# Substitutions in a nanobody against a plant ARM repeat protein

The target is an ARM repeat superfamily protein from Mesangiospermae.

Target sequence: MTIQNLFASALAHPTSPDVRIAALGAAVNLVQCLSINSDQDKMQDLLPAMMRALTDCLNSGQEASAQEALELLVELAGSESRFLRRQIADVEGAMLQVAEAAQLEDGTRHLAVEFVITLAEARERAPGLMRRLLEI

Starting nanobody, numbered sequentially along the chain: EVQLVESGGGLVQPGGSLRLSCTASGMRSPNDDMGWYRQAPGNQRELAATITSGGSIKYADSVKGRFTISRDKNTVYLQMNSLKPEDTAVYYCHLRPSENRLLRFKYWGQGTQVTVSS

This is the structural model for those sequences.
């Protein structure tokens, strides 16, 4: 059993949002501990499962849990933007869909906006740094 | 802002018919799935019918042959014939954008009540 399989099982817990959120927090912490690109690449399959934890809360009307998931994902975007880079259009599009949903509470929608802003800021620093290195 | 507005619910006798409609506004993509879920008191929300932008249709077994889903651009219809008391529920329009593979988020309407009773 791989670590990915254990996280995926808990992230998709069928009845408990608390288990899904705890698993999401643990998954974010794991990614934050993986500073080597090849290790983060091995964990790319976790991202769909991490997003599923949010999606299940949203689709079941569990907005308090959805906000907890969003807060964790905002932390991930700010600290580990390169983990998101291969799926960035899909992740940003997903959060924009949440931000545009009239059915959701303002707090939920604002967290989705915060994710997009946080990720955009993290990406701009990385491209700017690469551009500076190429100019030396 | 994406918003779905349902209409057409009401009270009808067993064996009767109703036609539900739902219009989506604020959508950014033409590639989406639309459809209807329903929720009876004390039950979980369940699928009744879906239709893709390409016209592929799926029905719940409990409504096959009695319900017909159709779509005109951003408006989806549900023709409900031969209604039974078991069809009593709040019917929710849903829209799932097909563009995003990571978020299977569904937009929902506020629901319209269908009551089948003598």
């Amino acid at each position: 059993m791989t670590i990915q399989n254990l996280f995926a099982s808990a992230l998709a817990h069928p009845t408990s949002p608390d288990v899904r959120i705890a698993a999401l927090g643990a998954a974010v912490n794991l990614v934050q501990c993986l500073s080597i690109n090849s290790d983060q690449d091995k964990m790319q399959d976790l991202l769909p499962a991490m997003m599923r934890a949010l999606t299940d809360c949203l689709n079941s009307g569990q907005e308090a849990s959805a906000q907890e998931a969003l807060e964790l994902l905002v932390e991930l975007a700010g600290s580990e933007s390169r983990f998101l880079r291969r799926q960035i259009a899909d992740v940003e599009g997903a959060m924009l869909q949440v931000a545009e949903a009239a059915q959701l509470e303002d707090g939920t929608r604002h967290l989705a906006v915060e994710f997009v802003i946080t990720l955009a800021e993290a990406r701009e620093r990385a491209p700017g740094l690469m551009r500076r290195l190429l100019e030396i | 802002e994406v918003q779905l507005v349902e209409s057409g619910g009401g009270l009808v006798q067993p064996g009767g018919s109703l036609r539900l409609s739902c219009t989506a506004s604020g959508m950014r993509s033409p590639n989406d799935d639309m459809g209807w879920y329903r929720q009876a008191p004390g039950n979980q929300r369940e699928l009744a019918a879906t239709i893709t932008s390409g016209g592929s249709i799926k029905y719940a077994d409990s409504v096959k042959g009695r319900f017909t889903i159709s779509r005109d651009k951003n408006t989806v219809y549900l023709q409900m014939n031969s209604l039974k008391p078991e069809d009593t529920a709040v019917y929710y329009c849903h829209l799932r954008p097909s563009e995003n593979r990571l978020l299977r988020f569904k937009y929902w309407g506020q629901g319209t009540q269908v009551t089948v009773s003598s």

All structures and binding effects described here are model predictions, not experimental findings.

## Along the CDR3 loop

The first candidate changes E to S at position 99 and N to G at position 100, both in the binder's CDR3. Predicted binding deteriorates versus the parent sequence, the best design so far. Binder E99 has no stable contact, whereas N100 hydrogen-bonds to the backbone of target D90 and lies against target A94. The candidate cannot be placed reliably on the target. Glycine removes the amide side chain and makes a loop more flexible, which may explain the decline, though the serine could contribute.

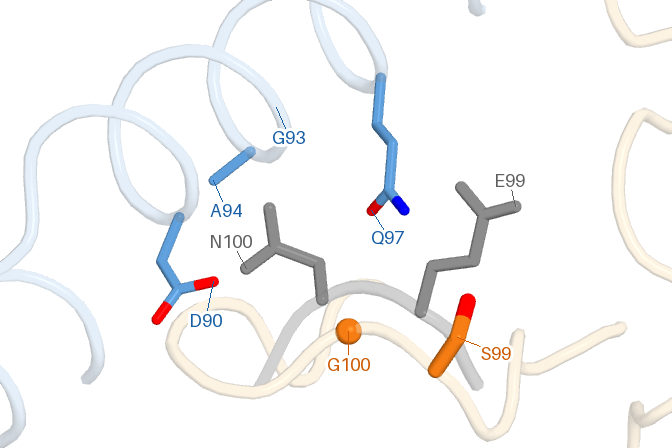
N100G and E99S near target D90, G93, A94 and Q97, with old side chains in gray, new ones in orange and target residues in blue. Dashes in these pictures mark polar contacts in a single prediction; the text follows the consensus of the predictions, so the two can differ.

After L to E at position 103 and Y to L at position 107, the binder is predicted to lose affinity. In the parent sequence, L103 rests on target T55 and A94, while Y107 touches target Q97 and A101 and hydrogen-bonds to the Q97 backbone. No dependable pose emerges. Burying a charged glutamate is usually costly, and leucine lacks tyrosine's hydroxyl, so either substitution could be responsible.

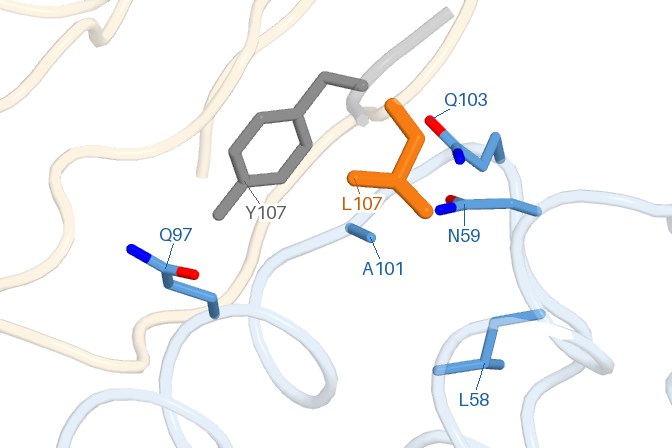
Y107L, with the candidate laid onto the earlier design's pose, near target L58, N59, Q97, A101 and Q103.

With F to L at position 105, the binder's predicted hold on the target tightens. Phenylalanine sits against target L58, A101 and L104. Leucine keeps L58, trades the other contacts for Q97, and hydrogen-bonds to Q97 through its backbone. Nearby, binder R101 gains a hydrogen bond to target Q87 and contact with D90, and binder L103 reaches target L54. Binder V2 loses its backbone hydrogen bond with target A102, and Y107 loses its bond to Q97. The smaller side chain probably lets the loop settle more snugly against the helices. This candidate becomes the parent sequence.

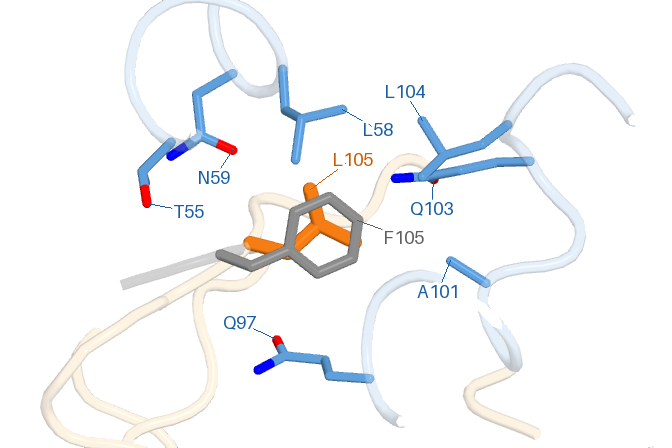
F105L among target T55, L58, N59, Q97, A101, Q103 and L104.

A candidate with R to I at position 96 and L to F at position 105 should, by prediction, come out behind the parent sequence. Binder R96 only grazes target N59, and isoleucine makes no lasting contact. The restored phenylalanine meets target L58, A101, Q103 and L104, and binder Y107 recovers its hydrogen bond. However, position 105 lets go of target Q97, and binder L103 loses target L54, V98 and its backbone bond to Q97. This fits the preference for leucine just seen, although position 96 may share the cost.

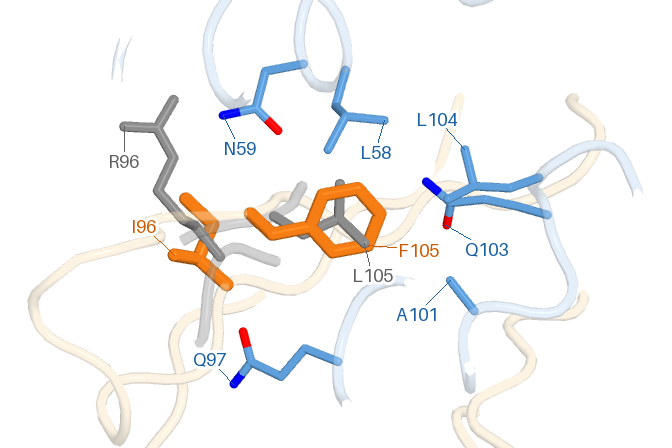
L105F and R96I near target L58, N59, Q97, A101, Q103 and L104.

## The side facing target D90

Combining R to P at position 101 with L to F at position 103 gives a candidate predicted to underperform the parent sequence by a wide margin. Binder R101 forms a salt bridge with target D90 and a hydrogen bond with Q87. Binder L103 nestles among target L54, T55, A94, Q97 and V98. The model finds no convincing pose for the pair. Proline removes the charge and constrains the backbone, while phenylalanine may overfill a site that fits leucine.

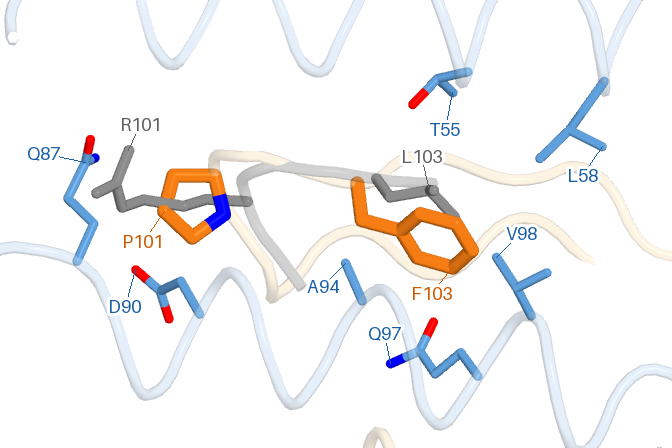
L103F and R101P with target T55, L58, Q87, D90, A94, Q97 and V98.

For R to N at position 101 alone, predicted binding deteriorates sharply. The parent's links to target Q87 and D90 give way to an uncertain placement. Asparagine can form hydrogen bonds, but it is short and neutral. Since this substitution stands alone, it suggests that the site needs arginine's reach, its positive charge, or both.

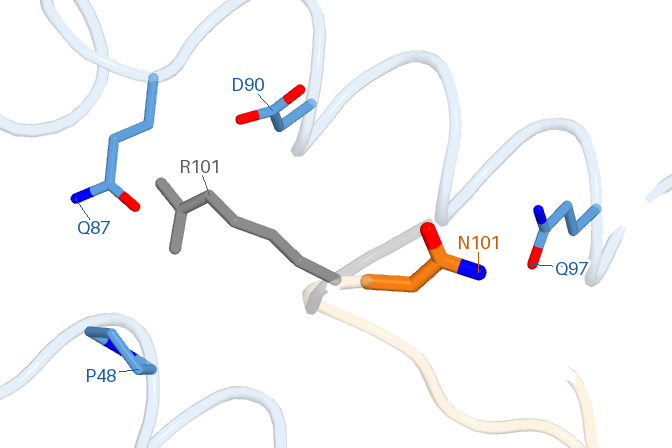
R101N near target P48, Q87, D90 and Q97.

After L to I at position 102, the binder is expected to show a large loss in affinity. Binder L102 fits against target P48, M51, D90 and V91, a mostly nonpolar patch, and the isoleucine version has no reliable pose. The two residues are isomers, so shape is the likely issue: isoleucine branches next to the backbone, where it may crowd the target or distort the loop.

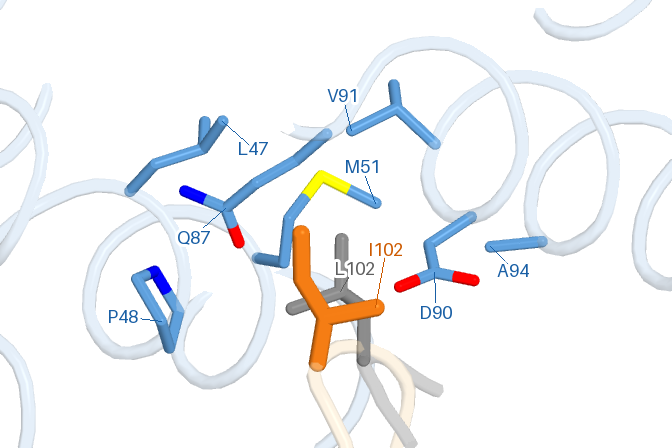
L102I beside target L47, P48, M51, Q87, D90, V91 and A94.

With N to M at position 100, the predicted hold loosens greatly. Methionine's side chain cannot reproduce asparagine's hydrogen bond to the backbone of target D90, and it needs more room beside target A94. The binder's position becomes uncertain. Together with the earlier glycine candidate, this suggests that a compact polar side chain suits the site.

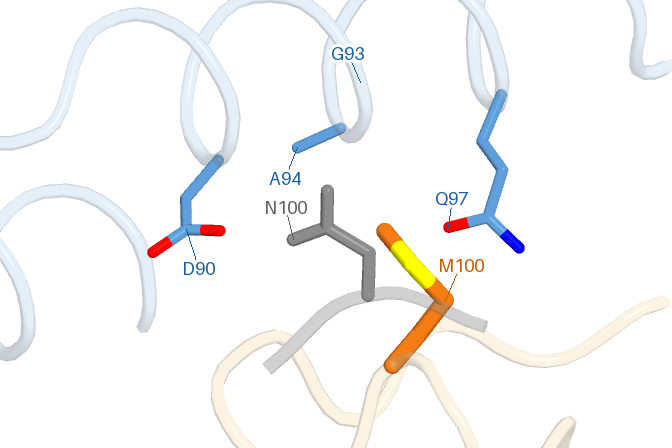
N100M near target D90, G93, A94 and Q97.

A candidate carrying R to L at position 28 and L to M at position 102 is expected to fall behind the parent sequence. In CDR1, binder R28 forms a salt bridge with target E100, whereas leucine finds no stable partner. Binder M102 keeps the old leucine's contacts, adds target L47 and Q87, and makes a backbone hydrogen bond to T55. The lost charge pair may outweigh these additions, but neither substitution is tested alone.

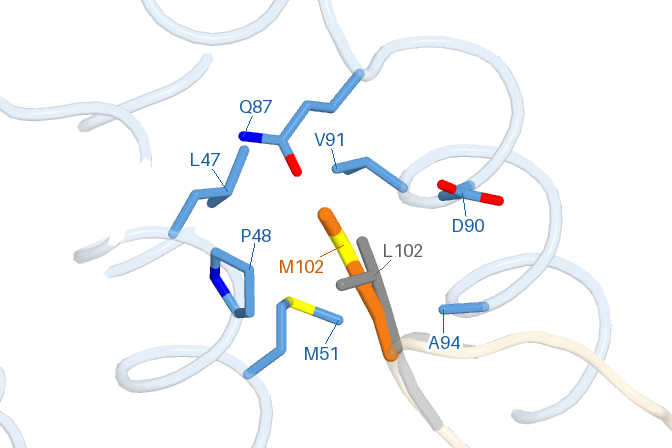
L102M beside target L47, P48, M51, Q87, D90, V91 and A94.

## CDR3 around target N59 and Q97

Changing L to M at position 105 yields a candidate predicted to underperform the parent sequence badly. Leucine lies against target L58 and Q97, with a backbone hydrogen bond to the latter, while methionine leaves the complex without a trustworthy pose. Phenylalanine also fares worse here, so nonpolar character seems insufficient. Leucine's compact, forked shape is probably what fits.

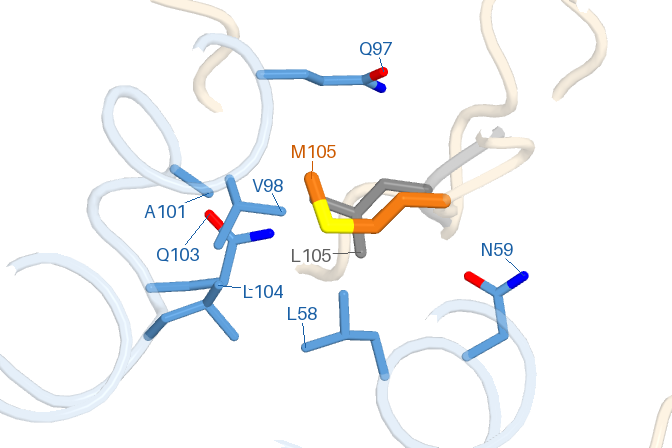
L105M among target L58, N59, Q97, V98, A101, Q103 and L104.

For R to Y at position 96 together with Y to S at position 107, predicted binding deteriorates. Binder Y96 gives up arginine's faint touch on target N59. Binder S107 merely brushes target Q103, where tyrosine rested on A101, and framework residue W108 loses its backbone hydrogen bond to Q103. The end of the loop appears less well supported.

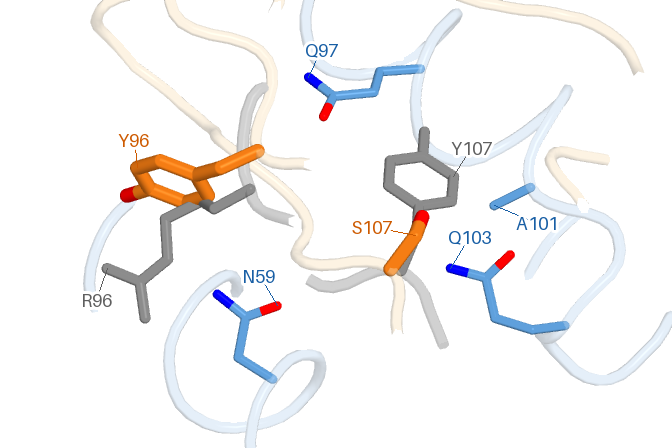
Y107S and R96Y near target N59, Q97, A101 and Q103.

After Y to S at position 107 alone, the binder shows a large predicted loss in affinity. Tyrosine's contact with target A101 gives way to a complex the model cannot settle. The aromatic ring may brace this end of CDR3 in a way serine cannot. The contacts do not explain why the loss is milder when position 96 also changes.

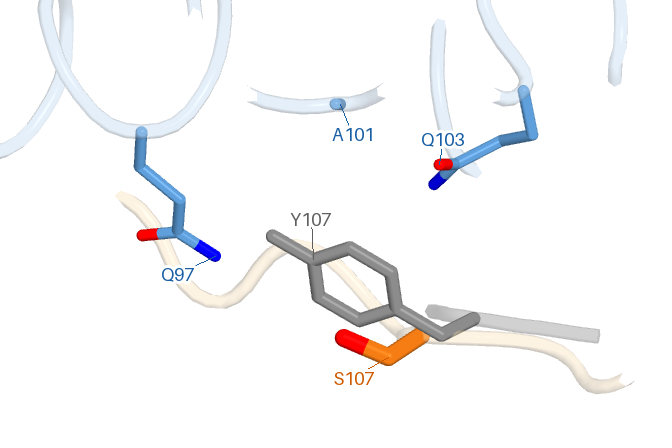
Y107S near target Q97, A101 and Q103.

With P to R at position 97 and L to F at position 102, the predicted hold is essentially unchanged. Binder R97 leans on target Q97, which proline only skims. Binder F102 keeps leucine's partners and adds target L47, Q87 and a backbone hydrogen bond to T55. Elsewhere, binder L103 loses target L54, Y107 loses A101, and W108 loses its bond to Q103. Gains and losses may cancel, and the parent sequence is retained. Position 102 evidently can accommodate a larger residue, supporting the idea that isoleucine's problem is its branching.

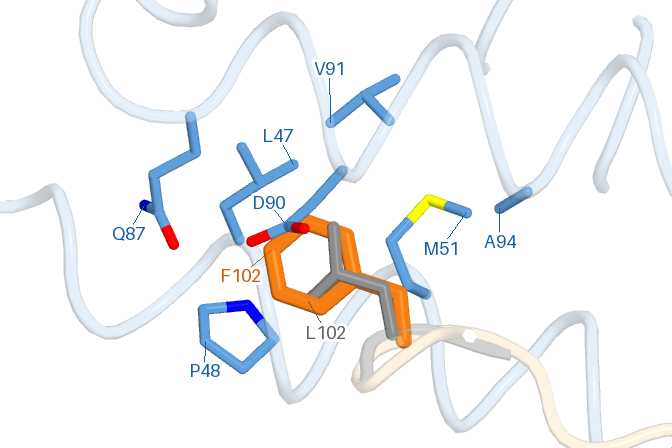
L102F beside target L47, P48, M51, Q87, D90, V91 and A94.

A candidate with L to Y at position 103 and R to W at position 104 is predicted to come out far behind the parent sequence. Binder L103 fills its site beside target L54, A94 and V98, and R104 hydrogen-bonds to target N59 through its backbone. With both aromatic residues, no credible pose is found. Tryptophan could in principle keep a backbone bond, so crowding at position 103 is plausible but unproven.

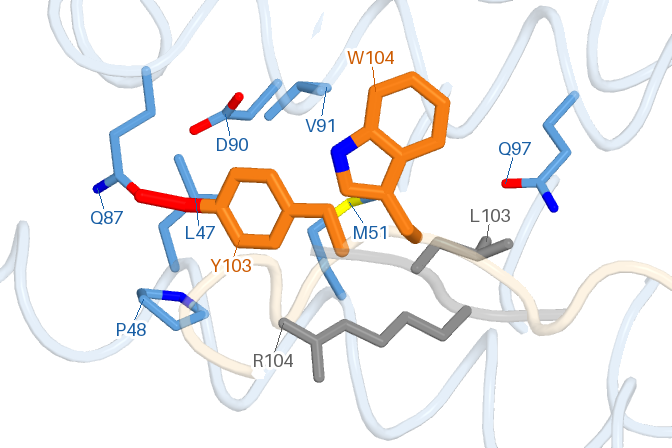
L103Y and R104W with target L47, P48, M51, Q87, D90, V91 and Q97.

Pairing P to I at position 97 with K to E at position 106 gives a candidate predicted to outperform the parent sequence by a wide margin. Binder I97, like proline, only skims target Q97. Binder E106 keeps lysine's contact and backbone hydrogen bond with target N59 but drops the bond to Q103. Binder Y107 loses target A101, and W108 loses its bond to Q103. These contacts do not explain the gain. Replacing proline might relax the loop, or the charge reversal might stabilize it, but neither substitution can be credited separately. Both are carried forward.

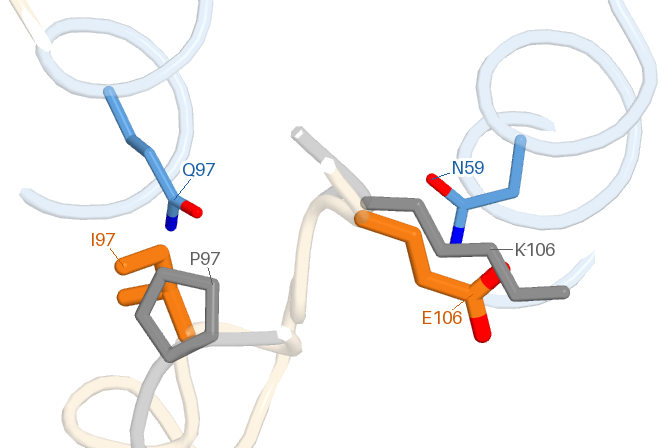
K106E and P97I near target N59 and Q97.

## What the predictions favor for this target

The best design combines P to I at position 97, F to L at position 105 and K to E at position 106. Its predicted binding is far better than that of the starting nanobody, and its interface is modelled with moderate confidence.

Best sequence: EVQLVESGGGLVQPGGSLRLSCTASGMRSPNDDMGWYRQAPGNQRELAATITSGGSIKYADSVKGRFTISRDKNTVYLQMNSLKPEDTAVYYCHLRISENRLLRLEYWGQGTQVTVSS

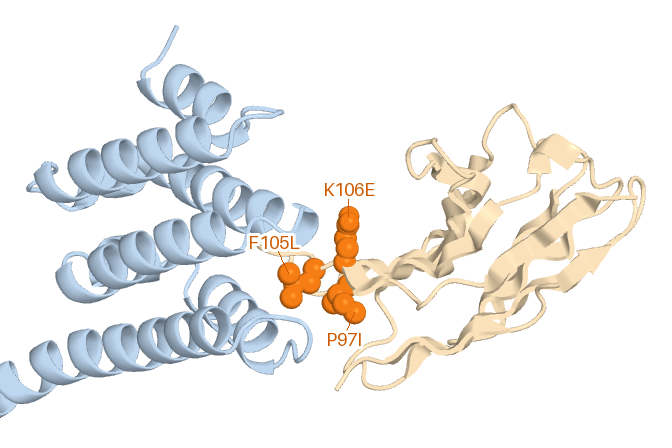
The whole final complex, with the target in pale blue, the binder in pale orange and side chains that differ from the start as orange spheres.

The predictions favor an interface carried by binder positions 100 to 107. Its nonpolar core consists of leucines: L102 against target P48, M51 and V91, L103 against target M51, L54, A94 and V98, and L105 against target L58 and Q97. At the polar edge, they favor a compact hydrogen-bond donor at position 100 and a long, positive arginine at 101, both directed at target D90. Backbone hydrogen bonds to target Q97 and N59 fasten the loop, and tyrosine is preferred to serine at 107. Isoleucine at 97 and glutamate at 106 are favored as a pair.

The substitutions to avoid, each costly on its own in the predictions, are methionine at 100, asparagine at 101, isoleucine at 102, methionine at 105 and serine at 107. Phenylalanine at 105 is also less favored than leucine. Acidic or aromatic residues at 103 and loss of R28 are suspect, though they appear only alongside other changes. Overall, the predictions reward close-fitting side chains, and extra contacts alone do not ensure a better design.